# Designing an antibody Fv against the RelE toxin

The surface this antibody covers on RelE, the mRNA-degrading endonuclease of the bacterial RelBE toxin-antitoxin system, spans strands, loops and helices rich in lysine and arginine. All structures and binding effects here are computed predictions, not measurements.

Target: MVVQYNKKFLKDLSSLPKKDRDKIENFVFDEINQYNSSSEINKLEKLSGYQHYYKIRFGNFRIGIKLENESLTFERVLHRKEIYKLFP

Starting Fv: VH: EVQLVESGGGLVRPGRSLRLSCTVSGFTLSDFAMSWVRQAPGKGLEWISFILTKRNGETKEYAASVKGRFTISRDDSKNIAYLQMNSLKTEDTAVYYCTRLGYGYDDDGPSYVIDVWGQGTTVTVSS VL: DIQMTQSPSSLSASVGDRVTITCRTSQDINYYLAWYQQKPGKAPKLLIFDADILQTGVPSRFSGSGSGTVFTLTISSLQPEDFAAYYCQQGSGNSITFGQGTRLEIK

Co-folded model of the target and the binder:
Amino acid sequence: MVVQYNKKFLKDLSSLPKKDRDKIENFVFDEINQYNSSSEINKLEKLSGYQHYYKIRFGNFRIGIKLENESLTFERVLHRKEIYKLFP
Amino acid sequence: EVQLVESGGGLVRPGRSLRLSCTVSGFTLSDFAMSWVRQAPGKGLEWISFILTKRNGETKEYAASVKGRFTISRDDSKNIAYLQMNSLKTEDTAVYYCTRLGYGYDDDGPSYVIDVWGQGTTVTVSS
Amino acid sequence: DIQMTQSPSSLSASVGDRVTITCRTSQDINYYLAWYQQKPGKAPKLLIFDADILQTGVPSRFSGSGSGTVFTLTISSLQPEDFAAYYCQQGSGNSITFGQGTRLEIK
């Protein structure tokens, strides 16, 4: 499984409160590498109405993900009230 | 367009069995948890059962009122979900709705919201 | 098991009124609460999820608020088509629970 990071995701991440940022950084840069395929990631939620898009919850924040051909791209990390307006 | 179409309702005698089907379209069934909700005449909504996706272990859960009598299942290759209802009682008389579950998971565990409802199928259990 | 209690059980109001329906839960559910509208003879439809996020296609006169154990659904200016039953819902772990419902009648 190939992991990629959108430029917008990295910018979003840098603006998060430290506590939330540290927890999310650990997942997206470390824990994600423990999975061999996307089917193993039980935190993935399918985004209704979009074929290749998923989200993951972290408290009040949501990570927006594009998954295609064993390529997992972290696209955005936004507050739960904003992600449905701005992602994908 | 997303649709859930229930079938298999009807009039049956107590103690008999009935199988409800839910045919889905406009989305890939294997991506979503599914559920059944019933509503007795003049009453509120009662959740009956859900079935998770294969990603989430295909776990099945049942309300106490139907556990041991009803079985939920899914055939993702056919885009159909099922509710097998055995040992039917008069109190099982209701409109049965097939529903799609939106799913969330975090440190508090999974949470569910029903984002799509079918139009319902009527099951009447009477002597 | 999480108990869900709606108040009032029924109410009558006039077109243009502001209406508030309350849902109380027996334990903290954070913001994981949904509201449904059901018109007579129809299937329910989702209005609000995650306590305060409006479902696509739902009129902006509907709003939700609350967290923890107390949640509200508000209709800011009641319309004739808002005559319906309303249900709150939570789903965690091994079960889904609905409130007992609130019937809204338009005068």

Numbering is sequential along each chain. Heavy-chain loops lie over the target's Ser38 to Ser48 stretch and Arg57, while the light chain meets Arg62, Arg80, Lys81 and Tyr84. Each mutant is compared with the parent sequence, the best design so far.

## Histidine in place of heavy-chain Gly104

This mutant underperforms badly in silico. The CDR-H3 glycine only grazes the target's Glu45 and Arg57, and with histidine the model finds no reliable pose. The loop may need glycine's small size or backbone freedom.

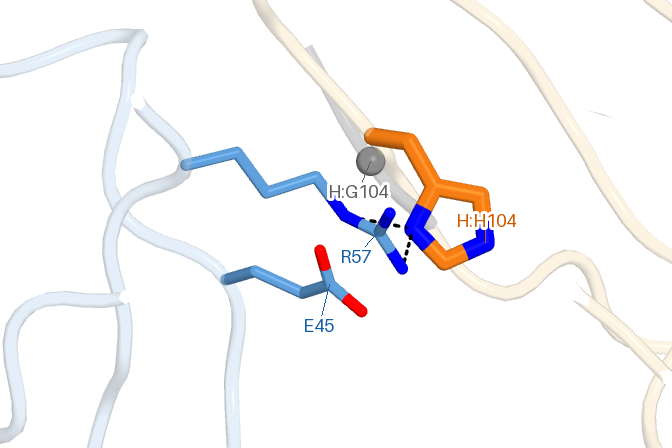
Heavy-chain histidine in place of Gly104 near target Glu45 and Arg57, with old side chains gray, new ones orange and target residues blue. Only one of the repeated predictions is pictured each time, with dashes for its possible hydrogen bonds; the description keeps to bonds found in a majority of the models.

## Threonine in place of heavy-chain Arg55, leucine in place of light-chain Tyr31, tyrosine in place of light-chain Asp52

The combination is predicted to be strongly deleterious. Arg55, in CDR-H2, hydrogen-bonds to the target's Ser38 backbone and rests against Ile41, Asn42 and Leu44. Tyr31, in CDR-L1, hydrogen-bonds to target Gly59 and Arg62, and Asp52, in CDR-L2, pairs with Arg80 and Lys81. The mutant has no dependable placement, and any of the three edits could be responsible.

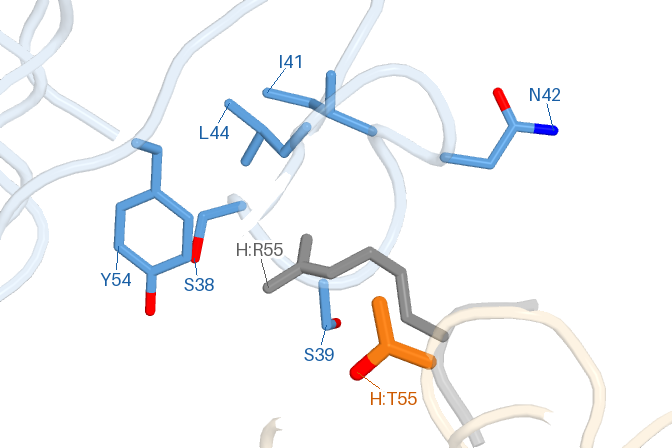
Heavy-chain threonine in place of Arg55, overlaid on the parent pose, with target Ser38, Ile41, Asn42 and Leu44.

## Histidine in place of heavy-chain Asp31

By the model, this mutant is far less likely to bind. The CDR-H1 aspartate lies against target Lys46, whereas the histidine version cannot be placed confidently. A rigid ring may fit poorly here, though the contacts do not settle the cause.

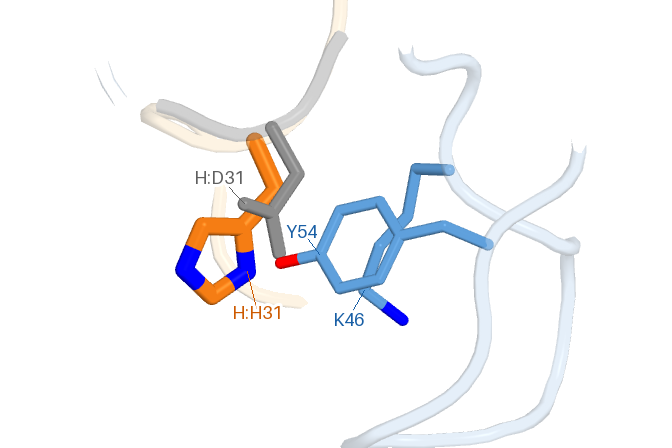
Heavy-chain histidine in place of Asp31, overlaid on the parent pose, with target Lys46 and Tyr54.

## Glycine in place of heavy-chain Asn56

The prediction is sharply deleterious. Asn56 hydrogen-bonds to the backbone of target Asn42, and with glycine the pose becomes uncertain. Losing that bond, or loosening CDR-H2, could explain it.

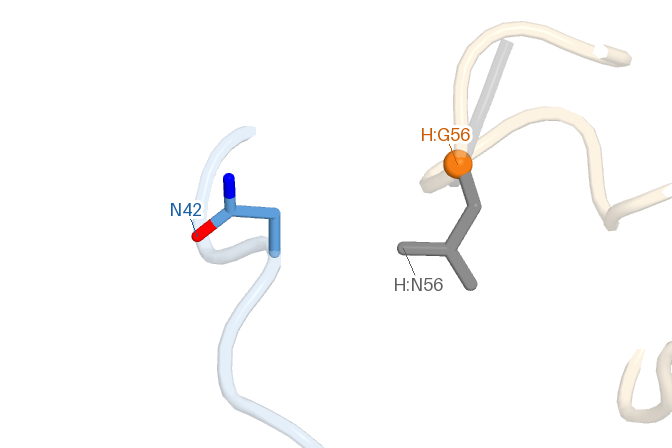
Heavy-chain glycine in place of Asn56, with target Asn42.

## Methionine in place of heavy-chain Arg55, leucine in place of heavy-chain Asp115, tryptophan in place of light-chain Phe49

This mutant heavily underperforms in silico, with no convincing complex. Methionine has length but lacks arginine's hydrogen-bond donors. Tryptophan enlarges a framework residue that sits against target Tyr84, while Asp115, in CDR-H3, has no persistent target contact. Their effects cannot be separated.

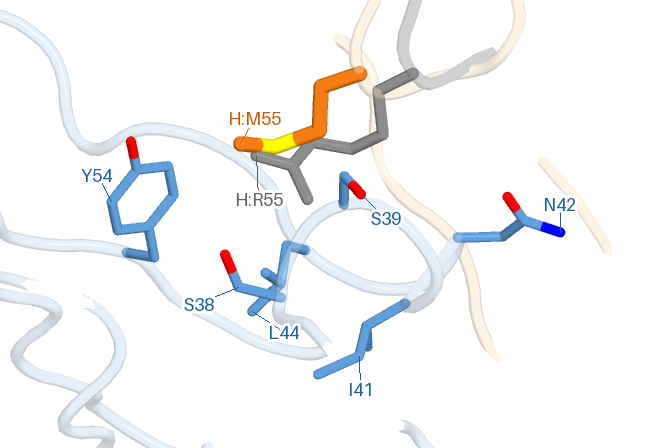
Heavy-chain methionine in place of Arg55, with target Ser38, Ile41, Asn42 and Leu44.

## Tyrosine in place of heavy-chain Phe32, tyrosine in place of heavy-chain Asp106, leucine in place of light-chain Phe49

Binding is much less likely, by the model. In the parent sequence, Phe32 of CDR-H1 covers target Lys46 and Ser48, Asp106 of CDR-H3 lies against Arg57, and Phe49 meets Tyr84. Added bulk or lost aromatic packing might matter, but the mutant's pose is too uncertain to tell.

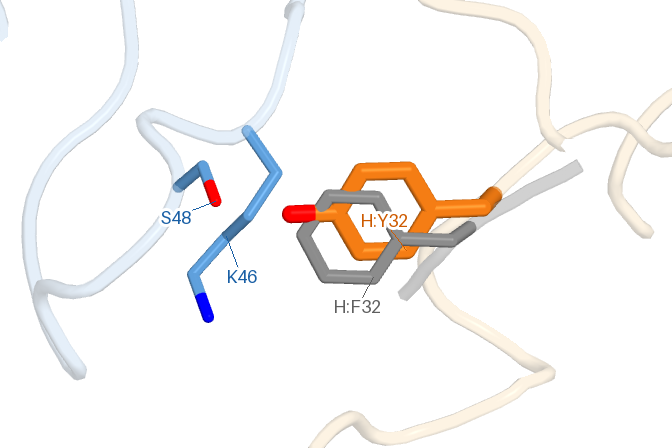
Heavy-chain tyrosine in place of Phe32, with target Lys46 and Ser48.

## Aspartate in place of heavy-chain Gly102, asparagine in place of heavy-chain Asp106, phenylalanine in place of light-chain Tyr31

Together these edits are predicted to be beneficial. Gly102, in CDR-H3, had no lasting contact, but aspartate forms salt bridges with target Lys55 and Arg57, despite the like charge of nearby Glu45. Asn106 stays against Arg57 and adds a hydrogen bond to the Gly59 backbone. Phe31 gives up the tyrosine's bonds to Gly59 and Arg62 while remaining against Arg80.

The new salt bridges plausibly help, although no edit is tested alone. All three enter the parent sequence.

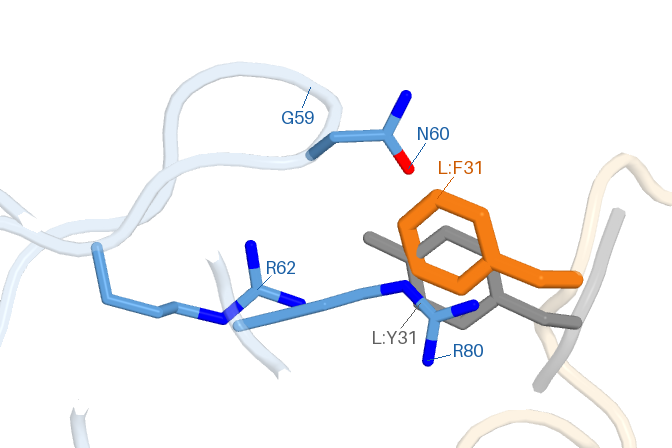
Light-chain phenylalanine in place of Tyr31, with target Gly59, Asn60, Arg62 and Arg80.

## Glutamate in place of heavy-chain Ser111, valine in place of light-chain Phe49, leucine in place of light-chain Ile53

The mutant underperforms by a wide margin in silico. Ser111, in CDR-H3, hydrogen-bonds to target Arg57, Phe49 contacts Tyr84, and Ile53, in CDR-L2, contacts Arg80 and Tyr84. Glutamate might seem a natural partner for arginine, but no trustworthy pose emerges, and the light-chain edits obscure its contribution.

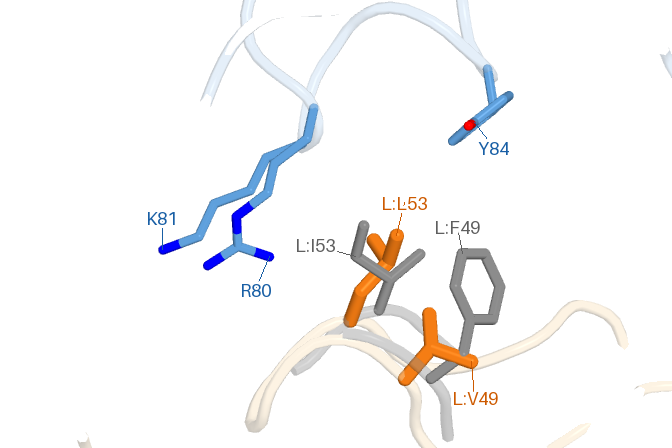
Light-chain leucine in place of Ile53 and valine in place of Phe49, with target Arg80, Lys81 and Tyr84.

## Aspartate in place of heavy-chain Phe32

This edit is predicted to be highly deleterious. The ring's packing against target Lys46 and Ser48 gives way to an unresolved pose. Even beside a lysine, a small acid apparently cannot replace that broad nonpolar face.

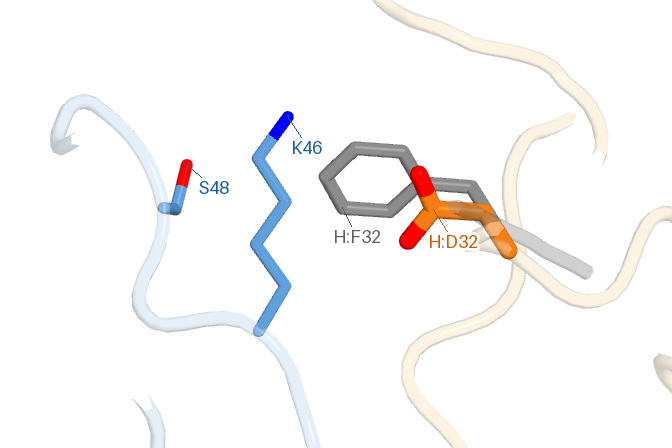
Heavy-chain aspartate in place of Phe32, with target Lys46 and Ser48.

## Serine in place of heavy-chain Arg55, isoleucine in place of heavy-chain Asp102, phenylalanine in place of light-chain Asp52

The model makes binding far less likely and offers no firm placement. Arg55 by now bonds to the backbones of both Ser38 and Ile41 on the target, and serine is much shorter. The other edits remove the acids paired with Lys55, Arg57, Arg80 and Lys81. Any of these losses could contribute.

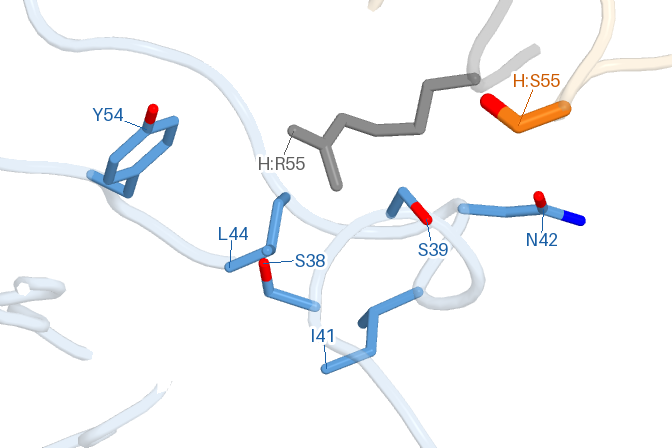
Heavy-chain serine in place of Arg55, with target Ser38, Ile41, Asn42 and Leu44.

## Arginine in place of light-chain Tyr32, glutamate in place of light-chain Asp52, valine in place of light-chain Ile53

This mutant outperforms the parent sequence in silico. Glu52 keeps both salt bridges to target Arg80 and Lys81, and its longer side chain also lies against Lys81. Elsewhere contact thins: Tyr32, in CDR-L1, brushed Arg57 but arginine finds no steady partner, Val53 only skims Arg80, Lys81 and Tyr84, and heavy-chain Asp102 loses its bridge to Arg57.

Glutamate's reach may help, but the contacts explain the gain only partly. All three edits carry forward.

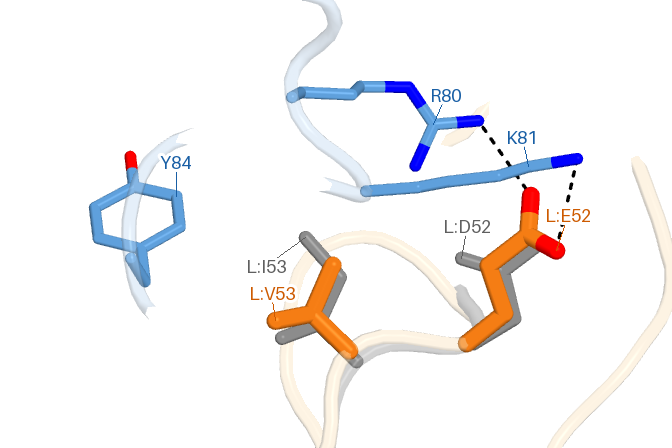
Light-chain glutamate in place of Asp52 and valine in place of Ile53, with target Arg80, Lys81 and Tyr84.

## Threonine in place of heavy-chain Ser111

The edit is predicted to be neutral. Serine now only grazes target Arg57, and threonine's extra methyl brings closer packing without evident benefit. The parent sequence keeps serine.

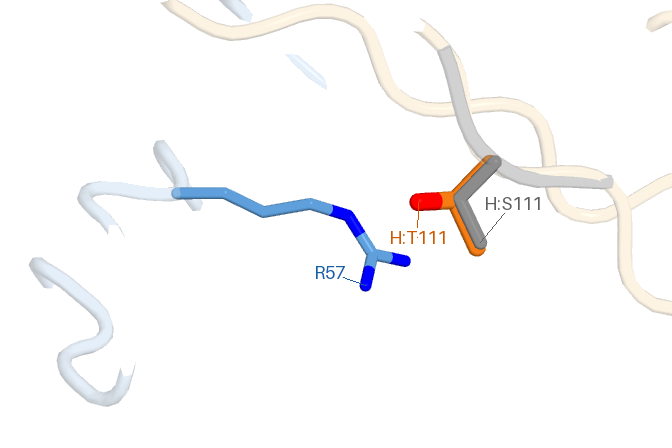
Heavy-chain threonine in place of Ser111, with target Arg57.

## Serine in place of heavy-chain Tyr103, asparagine in place of heavy-chain Asp108, alanine in place of light-chain Glu52

These edits are predicted to be severely deleterious together. In CDR-H3, Ser103 brushes target Glu45 as tyrosine did, along with Arg57, while Asn108 loses a faint contact with Gly59. Ala52 forfeits both salt bridges and just reaches Lys81. That is the likeliest cause, though it is not isolated.

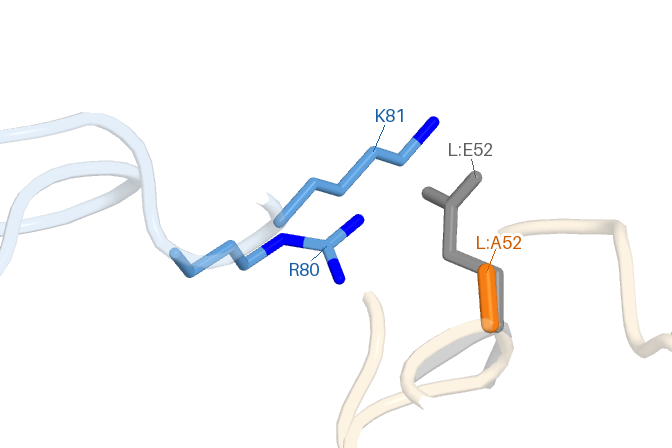
Light-chain alanine in place of Glu52, with target Arg80 and Lys81.

## Serine in place of heavy-chain Arg55, phenylalanine in place of heavy-chain Tyr105, tyrosine in place of light-chain Asp50

In silico, the mutant underperforms greatly and has no credible pose. Tyr105, in CDR-H3, only skims target Lys43, Glu45 and Arg57. More may be at stake with Arg55 and with Asp50, in CDR-L2, which forms a salt bridge to target Arg62 and a backbone hydrogen bond to Arg80.

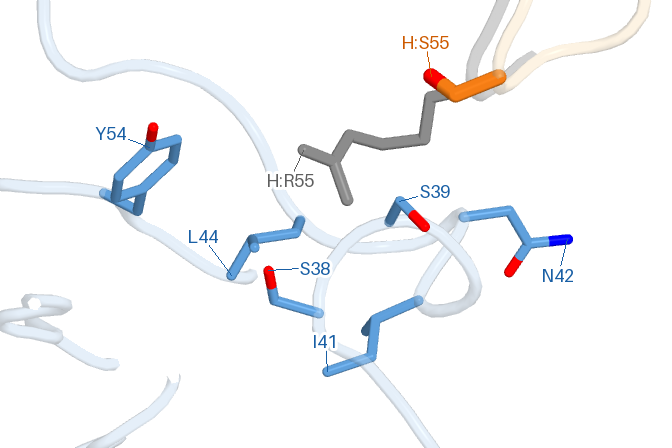
Heavy-chain serine in place of Arg55, overlaid on the parent pose, with target Ser38, Ile41, Asn42 and Leu44.

## Tryptophan in place of light-chain Glu52

By the model, tryptophan makes binding much less likely. It packs against target Lys81 but cannot form glutamate's salt bridges to Arg80 and Lys81. Heavy-chain Asp102 regains its bridge to Arg57 and light-chain Asp50 settles against Arg80, yet neither compensates. This single edit suggests that position 52 needs charge more than bulk.

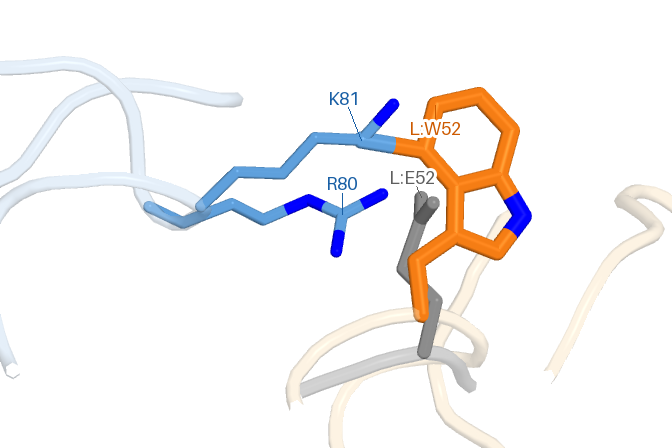
Light-chain tryptophan in place of Glu52, with target Arg80 and Lys81.

## Isoleucine in place of heavy-chain Tyr105

Isoleucine outperforms tyrosine in silico and joins the parent sequence. Where the ring made glancing contacts, Ile105 rests against target Asn42 and makes a backbone hydrogen bond to Lys43. Other heavy-chain residues gain too: Arg55 bonds to the Leu44 backbone, Asp102 recovers its bridge to Arg57, and Asp107 meets Phe58. The compact, branched side chain probably lets the loops seat more closely.

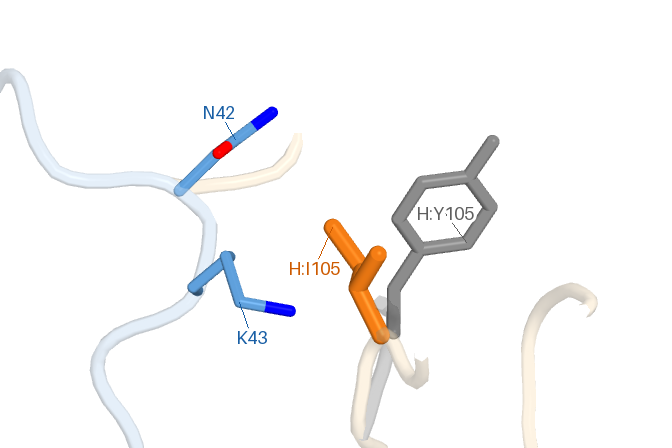
Heavy-chain isoleucine in place of Tyr105, with target Asn42 and Lys43.

## Glutamine in place of heavy-chain Asp31

The model finds this mutant about as likely to bind as the parent sequence, so aspartate stays. Glutamine retains the contact with target Lys46 and adds a hydrogen bond to Tyr54. Negative charge therefore seems dispensable here, and histidine's earlier result may reflect its shape.

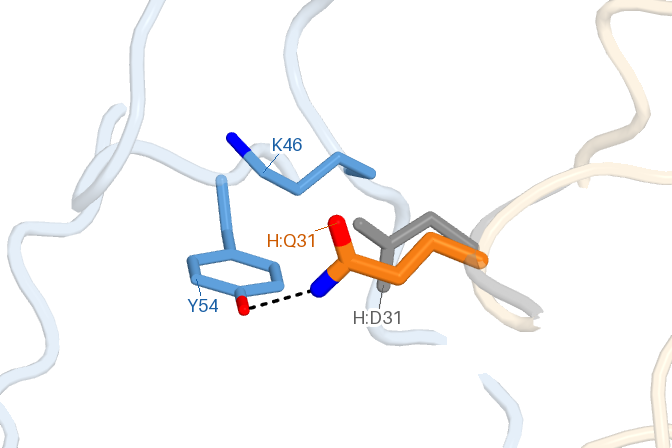
Heavy-chain glutamine in place of Asp31, with target Lys46 and Tyr54.

## Tryptophan in place of heavy-chain Ile105, glutamine in place of heavy-chain Asn106, tryptophan in place of light-chain Asp50

A strongly deleterious effect is predicted, with no reliable pose. Ile105 fits against target Asn42 and Lys43, Asn106 against Arg57 and Gly59, and Asp50 pairs with Arg62. Every replacement is larger and one removes an acid, so crowding and lost charge pairing are both plausible.

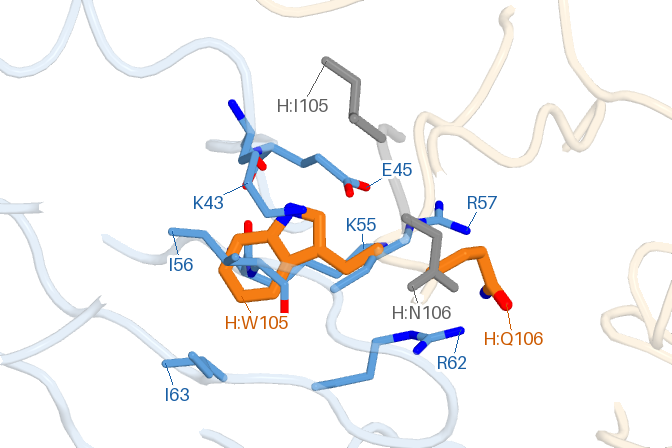
Heavy-chain tryptophan in place of Ile105 and glutamine in place of Asn106, overlaid on the parent pose, with target Lys43, Glu45, Lys55, Arg57 and Arg62.

## The resulting design

The best design carries heavy-chain Asp102, Ile105 and Asn106 with light-chain Phe31, Arg32, Glu52 and Val53. It far outperforms the starting Fv in silico, with a confidently modeled interface.

Final Fv: VH: EVQLVESGGGLVRPGRSLRLSCTVSGFTLSDFAMSWVRQAPGKGLEWISFILTKRNGETKEYAASVKGRFTISRDDSKNIAYLQMNSLKTEDTAVYYCTRLDYGINDDGPSYVIDVWGQGTTVTVSS VL: DIQMTQSPSSLSASVGDRVTITCRTSQDINFRLAWYQQKPGKAPKLLIFDAEVLQTGVPSRFSGSGSGTVFTLTISSLQPEDFAAYYCQQGSGNSITFGQGTRLEIK

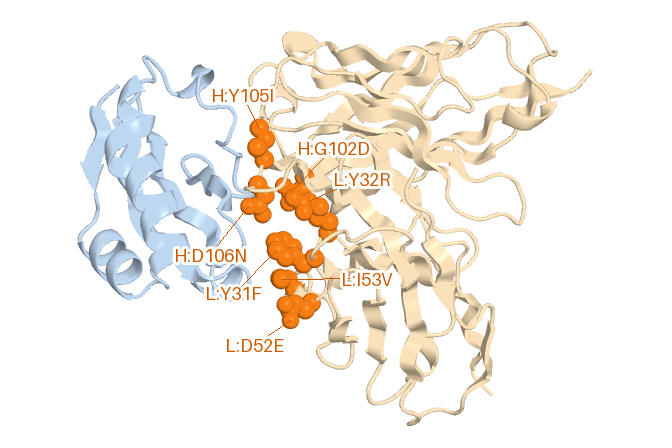
The final complex, with RelE pale blue, the Fv pale orange and side chains that differ from the start as orange spheres.

## What RelE wants from a binder

The predictions favor acids placed against RelE's basic residues: light-chain Glu52 at Arg80 and Lys81, light-chain Asp50 at Arg62, heavy-chain Asp102 at Lys55 and Arg57, and heavy-chain Asp107 at Lys23. The evidence is most direct at position 52.

They also favor hydrogen bonds to the target's backbone, supplied by heavy-chain Arg55, Asn56, Ile105 and Asn106, and aromatic packing from heavy-chain Phe32 at Lys46, light-chain Phe31 at Arg80 and light-chain Phe49 at Tyr84. Every mutant replacing Arg55 or Phe49 fares poorly in the model, though always alongside other edits.

In the heavy chain, the model prefers glycine to histidine at 104 and compact isoleucine to tyrosine at 105, while tolerating glutamine at 31 and threonine at 111. It argues against histidine at heavy-chain 31, removing the Asn56 side chain, swapping the Phe32 ring for an acid, or trading salt bridges for hydrophobic bulk.